# Mutating a minibinder against a Saprospiraceae translation initiation factor

The target is a translation initiation factor from a Saprospiraceae bacterium, or possibly one domain of it.

Target sequence: MNKKNKPLNDLSQLNLAYSTNPNQSFDQEDDEVEISPKNKQKIRVRLDTRLRAGKAVTRIDGLEESDKVLEEMCKKFKQKCGVGGSVKEGEIMIQGDHVQKIIAELISLGYKDTKRSGG

Starting binder sequence: SLEELEKAALERATVEAFEKIADEIEEEIDSYEEAAEKISKQAAGALDALEEISGDKDFAFEVMLKLVDIAEEKLEAFEERLNQ

Predicted starting complex, target first:
Amino acid sequence: MNKKNKPLNDLSQLNLAYSTNPNQSFDQEDDEVEISPKNKQKIRVRLDTRLRAGKAVTRIDGLEESDKVLEEMCKKFKQKCGVGGSVKEGEIMIQGDHVQKIIAELISLGYKDTKRSGG
Amino acid sequence: SLEELEKAALERATVEAFEKIADEIEEEIDSYEEAAEKISKQAAGALDALEEISGDKDFAFEVMLKLVDIAEEKLEAFEERLNQ
Repeated sequence: MNKKNKPLNDLSQLNLAYSTNPNQSFDQEDDEVEISPKNKQKIRVRLDTRLRAGKAVTRIDGLEESDKVLEEMCKKFKQKCGVGGSVKEGEIMIQGDHVQKIIAELISLGYKDTKRSGG
Repeated sequence: SLEELEKAALERATVEAFEKIADEIEEEIDSYEEAAEKISKQAAGALDALEEISGDKDFAFEVMLKLVDIAEEKLEAFEERLNQ
């Protein structure tokens, strides 16, 4: 049975089908990513002076990122501060007192719950 | 590589020297606070020396972190001996 072809209704039919899918407007909801959102991570930055005779260490704790991301972030912090650094047990460690600079950088990267903590 | 072998040897020598110096400090000094200060200065001095010798800030920093870990262990044992 050949159904009669309506010459002017095809675009209306596509538009109606498209408009009945309200979940997929051009709202870029990104659910391809399973990682913790940056703004929900509770990042604490502290200065560690214990047993270091003035060679203080800035310690960044609370990041919920893969080891690869932590190493990349550590590289960036080292470059910006011009010092050595390392990732140890999910914590980024940067030589020297760079607490304020690292907090500012973390916030600029989207880690909005970043605060100084005591140490 | 030759660079990696040189750094491994330098780290090993630094750790051995540090342990020896830390033991000497603990044998000479009866105060936890004074021993901790002197041992800490050795670890901090090693950072500067290793950075200059190796030209590698990350290597020097990682070795200093190891020295501080060793210092913590030695000072805990030292404190226990002082309390006997």

The structures and binding effects below may be plausible, but all are computed rather than measured.

## Candidate 1

Are the binder mutations Ser40Ile, Leu47Thr, Phe61Lys and Glu72Arg together harmful or helpful?

Prediction: Very harmful, apparently, so the starting binder remains the working design. Its Phe61 lies against target Val57, Gly84 to Ser86, and Met93 to Gln95, a largely nonpolar patch that probably suits lysine poorly. Arg72 also reverses a charge that pairs with target Arg50. The mutant cannot be placed reliably, and no single mutation can be blamed.

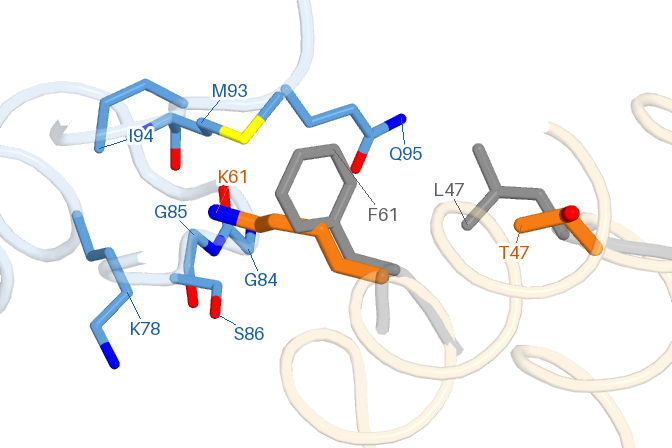
Phe61Lys and Leu47Thr are laid onto the earlier pose, with old side chains gray, new ones orange and target residues, including Met93 and Gln95, blue. Each close-up shows one of several predicted models, with close polar atoms joined by dashes; the text goes by what most predictions agree on, which may be fewer bonds.

## Candidate 2

If Ala36Gly, Leu65Met, Ala71Met and Glu72Ile were made, would binding suffer?

Prediction: Yes, modelled binding suffers, and the working design stays. Isoleucine cannot keep Glu72's salt bridge to target Arg50, and glycine may loosen the binder's second helix. Either could contribute, but the new contacts are uncertain.

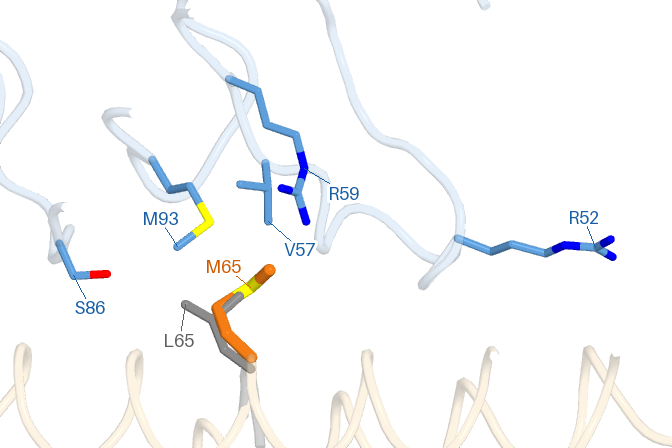
Leu65Met is shown with target Arg52, Val57 and Met93.

## Candidate 3

Can you tell whether Phe61Trp damages the interface?

Prediction: Yes, binding is expected to suffer greatly, so Phe61 stays. No dependable arrangement emerges for the mutant. Tryptophan is also aromatic, which suggests that the patch around target Val57 and Met93 selects for size and shape.

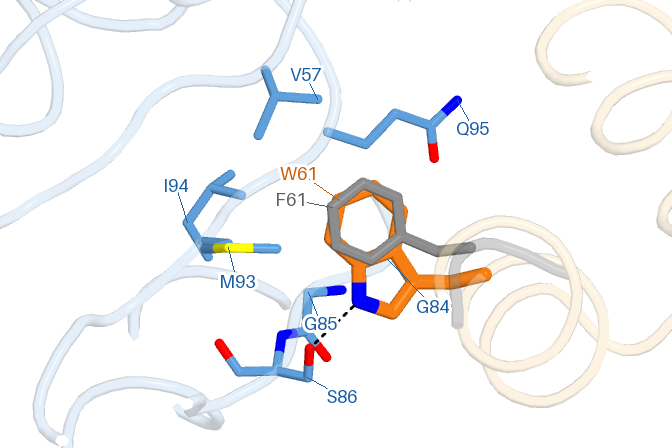
Phe61Trp is shown with target Val57, Gly85, Met93 and Gln95.

## Candidate 4

Is combining Lys41Asn, Glu62Lys, Leu65Lys and Glu72Gln harmful or helpful?

Prediction: Very harmful, apparently, and the set is dropped. In the working design, Glu62 hydrogen-bonds to target Ser86, Leu65 meets target Met93 and Glu72 pairs with target Arg50. The mutant's position is unresolved, but a more positive third helix plausibly repels target Arg52 and Lys88.

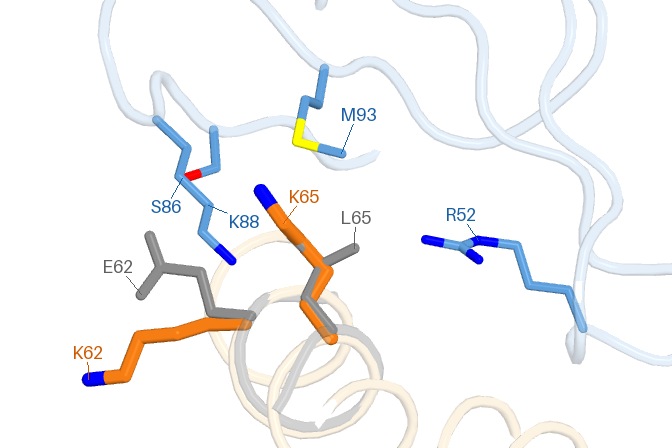
Leu65Lys and Glu62Lys are laid onto the earlier pose beside target Arg52, Ser86, Lys88 and Met93.

## Candidate 5

If Asp69Glu were made, would binding suffer?

Prediction: No, computed binding actually improves, and Glu69 joins the working design. Both acids form a salt bridge from the third helix to target Lys88, so the contacts alone do not explain the gain. The longer glutamate may reach its partner with less strain.

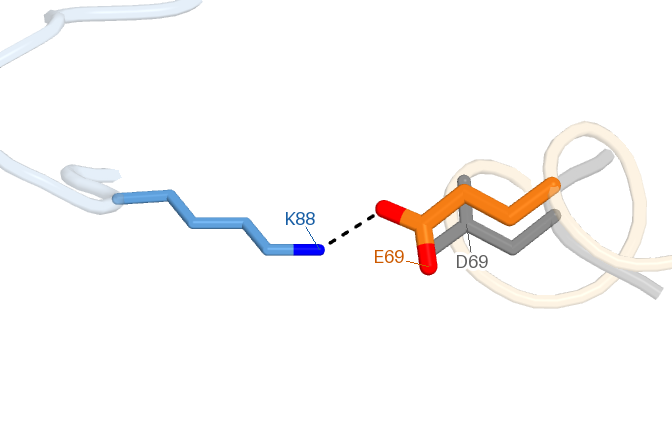
Asp69Glu is shown with target Lys88.

## Candidate 6

Can you tell whether Ala36Met with Leu65Glu damages the interface?

Prediction: No, the pair is expected to benefit binding, and both carry forward. Met36 rests against target Leu51, which alanine only grazes. Glu65 keeps leucine's contact with target Met93 and adds a salt bridge to target Arg52. These gains seem to outweigh the lost hydrogen bond from Glu62 to target Ser86, though their shares cannot be separated.

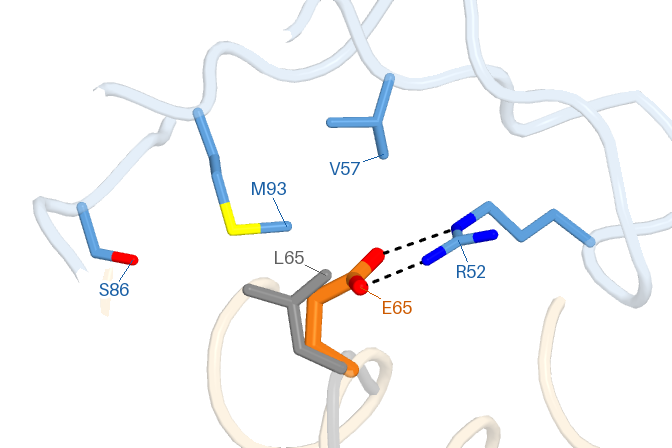
Leu65Glu is shown with target Arg52, Val57, Ser86 and Met93.

## Candidate 7

Are Met36Leu, Leu47Ala, Phe61Met and Glu72Leu together harmful or helpful?

Prediction: Very harmful, apparently, and none is kept. Ala47 gives up contact with target Lys55 and Gln95, while Leu72 loses the salt bridge to target Arg50. Leu36 still meets target Leu51, and Met61 covers much of phenylalanine's patch, though without a flat ring. A new salt bridge from Glu65 to target Arg59 evidently does not compensate.

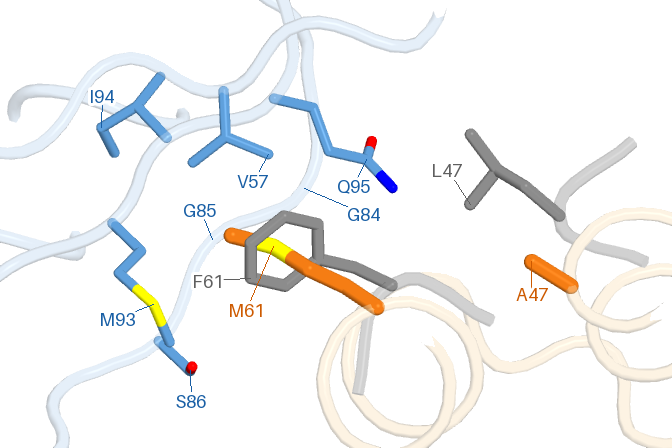
Phe61Met and Leu47Ala are shown with target Val57, Met93 and Gln95.

## Candidate 8

If Ser40Leu and Ala43Ser were made, would binding suffer?

Prediction: Yes, predicted binding falls sharply, and the pair is discarded. On the second helix, Ser40 sits against target Leu51 and Ala43 just brushes it. Leucine may be too bulky for that approach, although the mutant complex is too uncertain to confirm this.

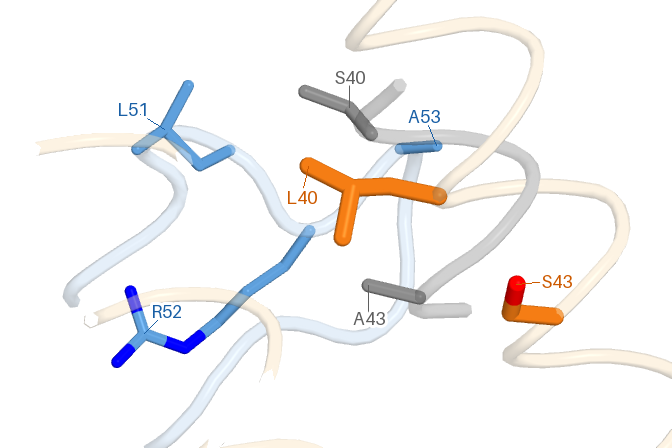
Ser40Leu and Ala43Ser are laid onto the earlier pose beside target Leu51, Arg52 and Ala53.

## Candidate 9

Can you tell whether Ser40Arg with Glu65Met damages the interface?

Prediction: Yes, binding is expected to suffer badly, and the working design stands. Methionine cannot keep Glu65's salt bridge to target Arg52, and Arg40 brings bulk and positive charge toward the same target loop. Without a reliable placement, both explanations remain inferences.

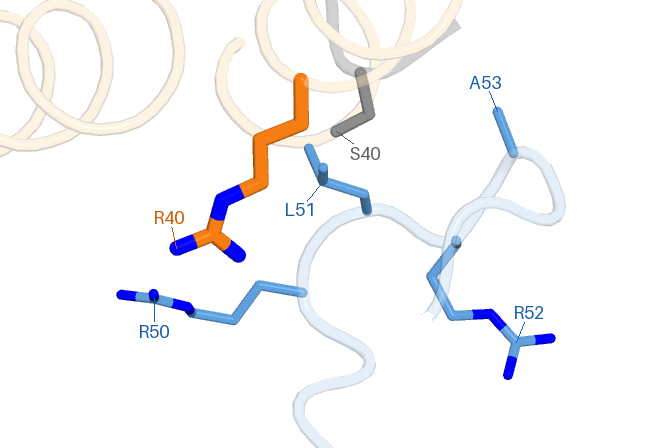
Ser40Arg is shown with target Arg50, Leu51, Arg52 and Ala53.

## Candidate 10

Is combining Lys7Asn, Ser40Ala, Lys41Leu and Ala43Thr harmful or helpful?

Prediction: Helpful, apparently, and all four enter the working design. Ala40 keeps serine's contact with target Leu51 and also meets target Ala53. Thr43 hydrogen-bonds to the backbone of target Leu51, which alanine's side chain cannot do. Position 7 still makes no lasting contact, and position 41 still only skims target Ala53.

Meanwhile, Met36 eases off target Leu51 and Met64 off target Lys55. A closer fit at positions 40 and 43 could explain the gain, but neither mutation is tested alone.

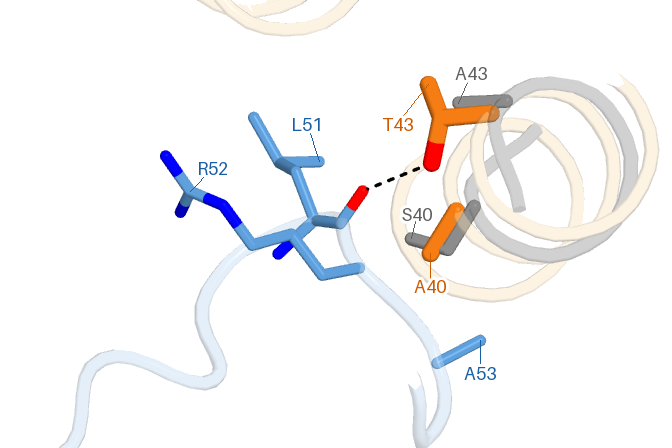
Ser40Ala and Ala43Thr are shown with target Leu51, Arg52 and Ala53.

## Candidate 11

If Ala22Val were made, would binding suffer?

Prediction: No, modelled binding holds about steady, and the working design is unchanged. Position 22 is on the first helix, where neither side chain makes lasting contact with the target.

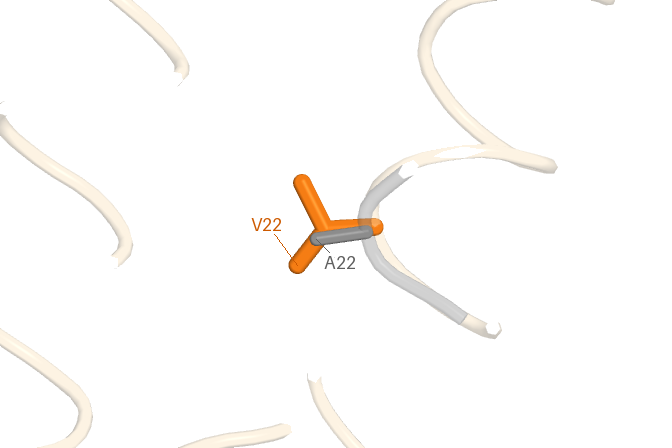
Ala22Val is shown with no target residue close enough to draw.

## Candidate 12

Can you tell whether Glu24Arg damages the interface?

Prediction: No, binding is expected to hold, though the mutation is not adopted. Neither residue engages the target from this first-helix position, which probably explains why reversing the charge matters so little.

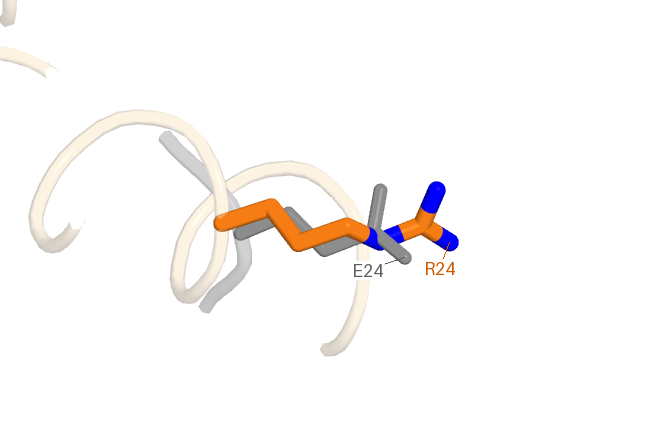
Glu24Arg is shown with no target residue nearby.

## Candidate 13

Are Ala22Val and Glu37Arg together harmful or helpful?

Prediction: Neither, apparently, and the working design stays. Position 37, on the second helix, lacks a steady target partner before and after, as does position 22. Met36 settles back against target Leu51 without evident benefit.

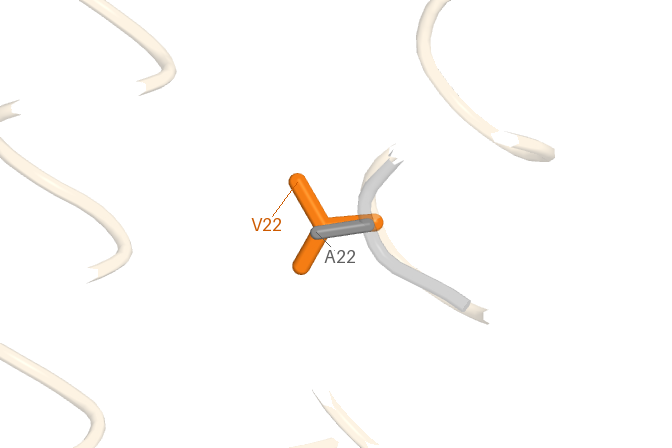
Ala22Val appears with no target residue in drawing range.

## Candidate 14

If Glu16Arg were made, would binding suffer?

Prediction: No, computed binding stays about the same, and Glu16 is retained. Here too, neither the old nor the new first-helix residue has a persistent target contact.

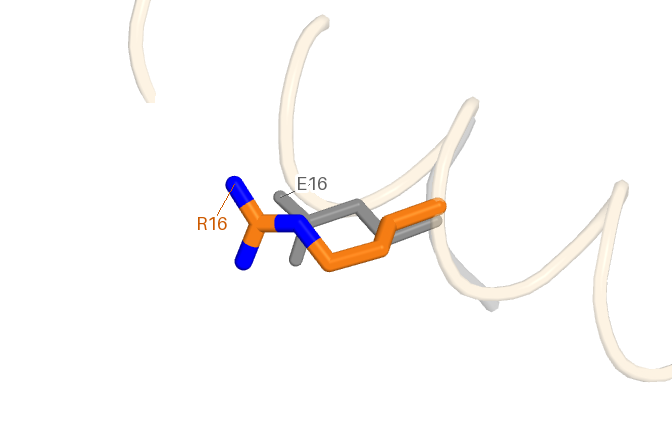
Glu16Arg is shown without any neighbouring target residue.

## Candidate 15

Can you tell whether Met36Asp damages the interface?

Prediction: Yes, predicted binding suffers greatly, so Met36 stays. Methionine only grazes target Arg50 and Leu51, whereas aspartate forms a salt bridge with the former and rests against the latter, as does binder Ile39. However, Glu72 loses its own bridge to target Arg50. The acids may compete for that arginine, making the new bridge a poor trade.

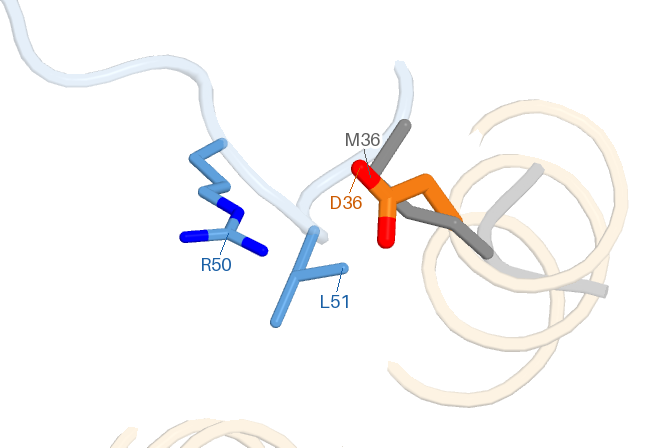
Met36Asp is shown with target Arg50 and Leu51.

## Candidate 16

Is Met64Gly harmful or helpful?

Prediction: Very harmful, apparently, and Met64 is retained. Its light contacts with target Arg52, Lys55, Val57 and Gln95 disappear, and Glu62 no longer lies against target Ser86. Glycine may leave a cavity and destabilize the third helix.

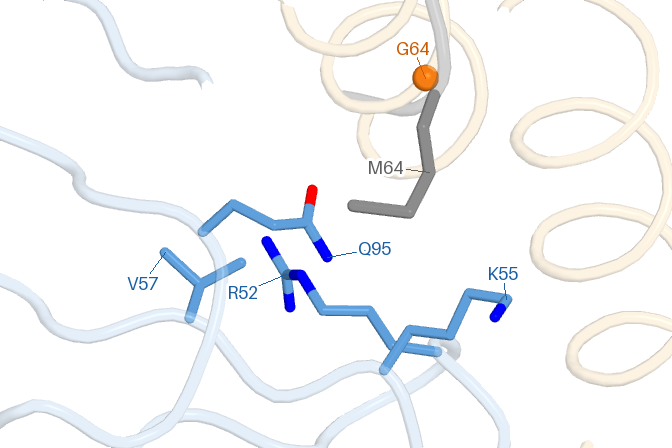
Met64Gly is shown with target Arg52, Lys55, Val57 and Gln95.

## Candidate 17

If Ala40Tyr were made, would binding suffer?

Prediction: Yes, modelled binding suffers severely, so Ala40 stays. Alanine fits against target Leu51 and Ala53, while the tyrosine mutant finds no convincing placement. Crowding is the likely cause, consistent with the candidates carrying isoleucine, leucine or arginine here.

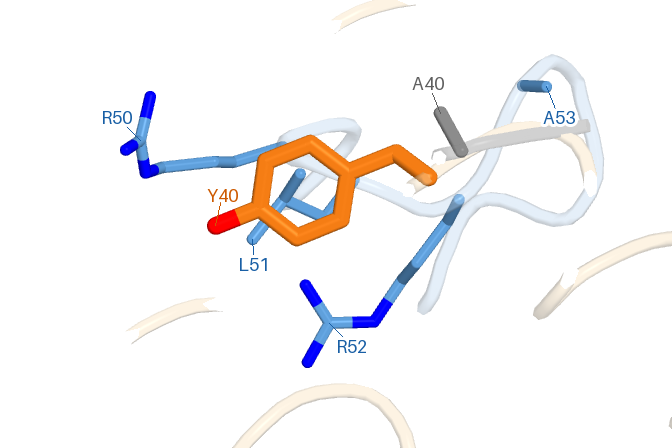
Ala40Tyr is laid onto the earlier pose beside target Arg50, Leu51, Arg52 and Ala53.

## What this target wants

Candidate 10 is the best overall and is predicted to bind far better than the start, with a confidently modelled interface. It carries Lys7Asn, Ala36Met, Ser40Ala, Lys41Leu, Ala43Thr, Leu65Glu and Asp69Glu.

Final binder sequence: SLEELENAALERATVEAFEKIADEIEEEIDSYEEAMEKIALQTAGALDALEEISGDKDFAFEVMEKLVEIAEEKLEAFEERLNQ

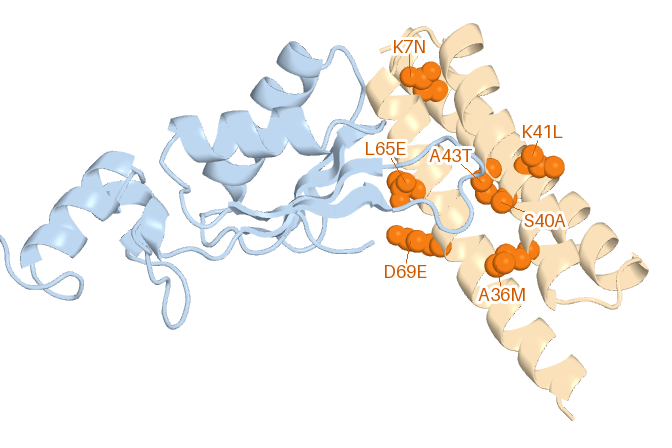
The final complex shows the target in pale blue and the binder in pale orange, with side chains that differ from the start as orange spheres.

The predictions favor an interface built on the binder's second and third helices. Phenylalanine at 61 covers the target strands around Val57 and Met93, with methionine nearby at 64. Leu47 leans on target Lys55, and Val68 and Leu75 on target Leu51. That loop appears to suit a small residue at binder position 40 and a hydrogen-bonding threonine at 43.

Around these contacts, the predictions favor acids facing the target's positive charges. Binder Asp48, Asp58, Glu65, Glu69 and Glu72 pair with target Lys55, Lys78, Arg52, Lys88 and Arg50, respectively, and glutamate outperforms aspartate at 69.

They disfavor bulk at 40, tryptophan at 61, glycine at 64 and aspartate at 36. Replacing Glu72, putting lysine or methionine at 61, or putting lysines at 62 and 65 also looks risky, although that evidence comes only from combined mutations. The isolated first-helix mutations leave predicted binding about where it is.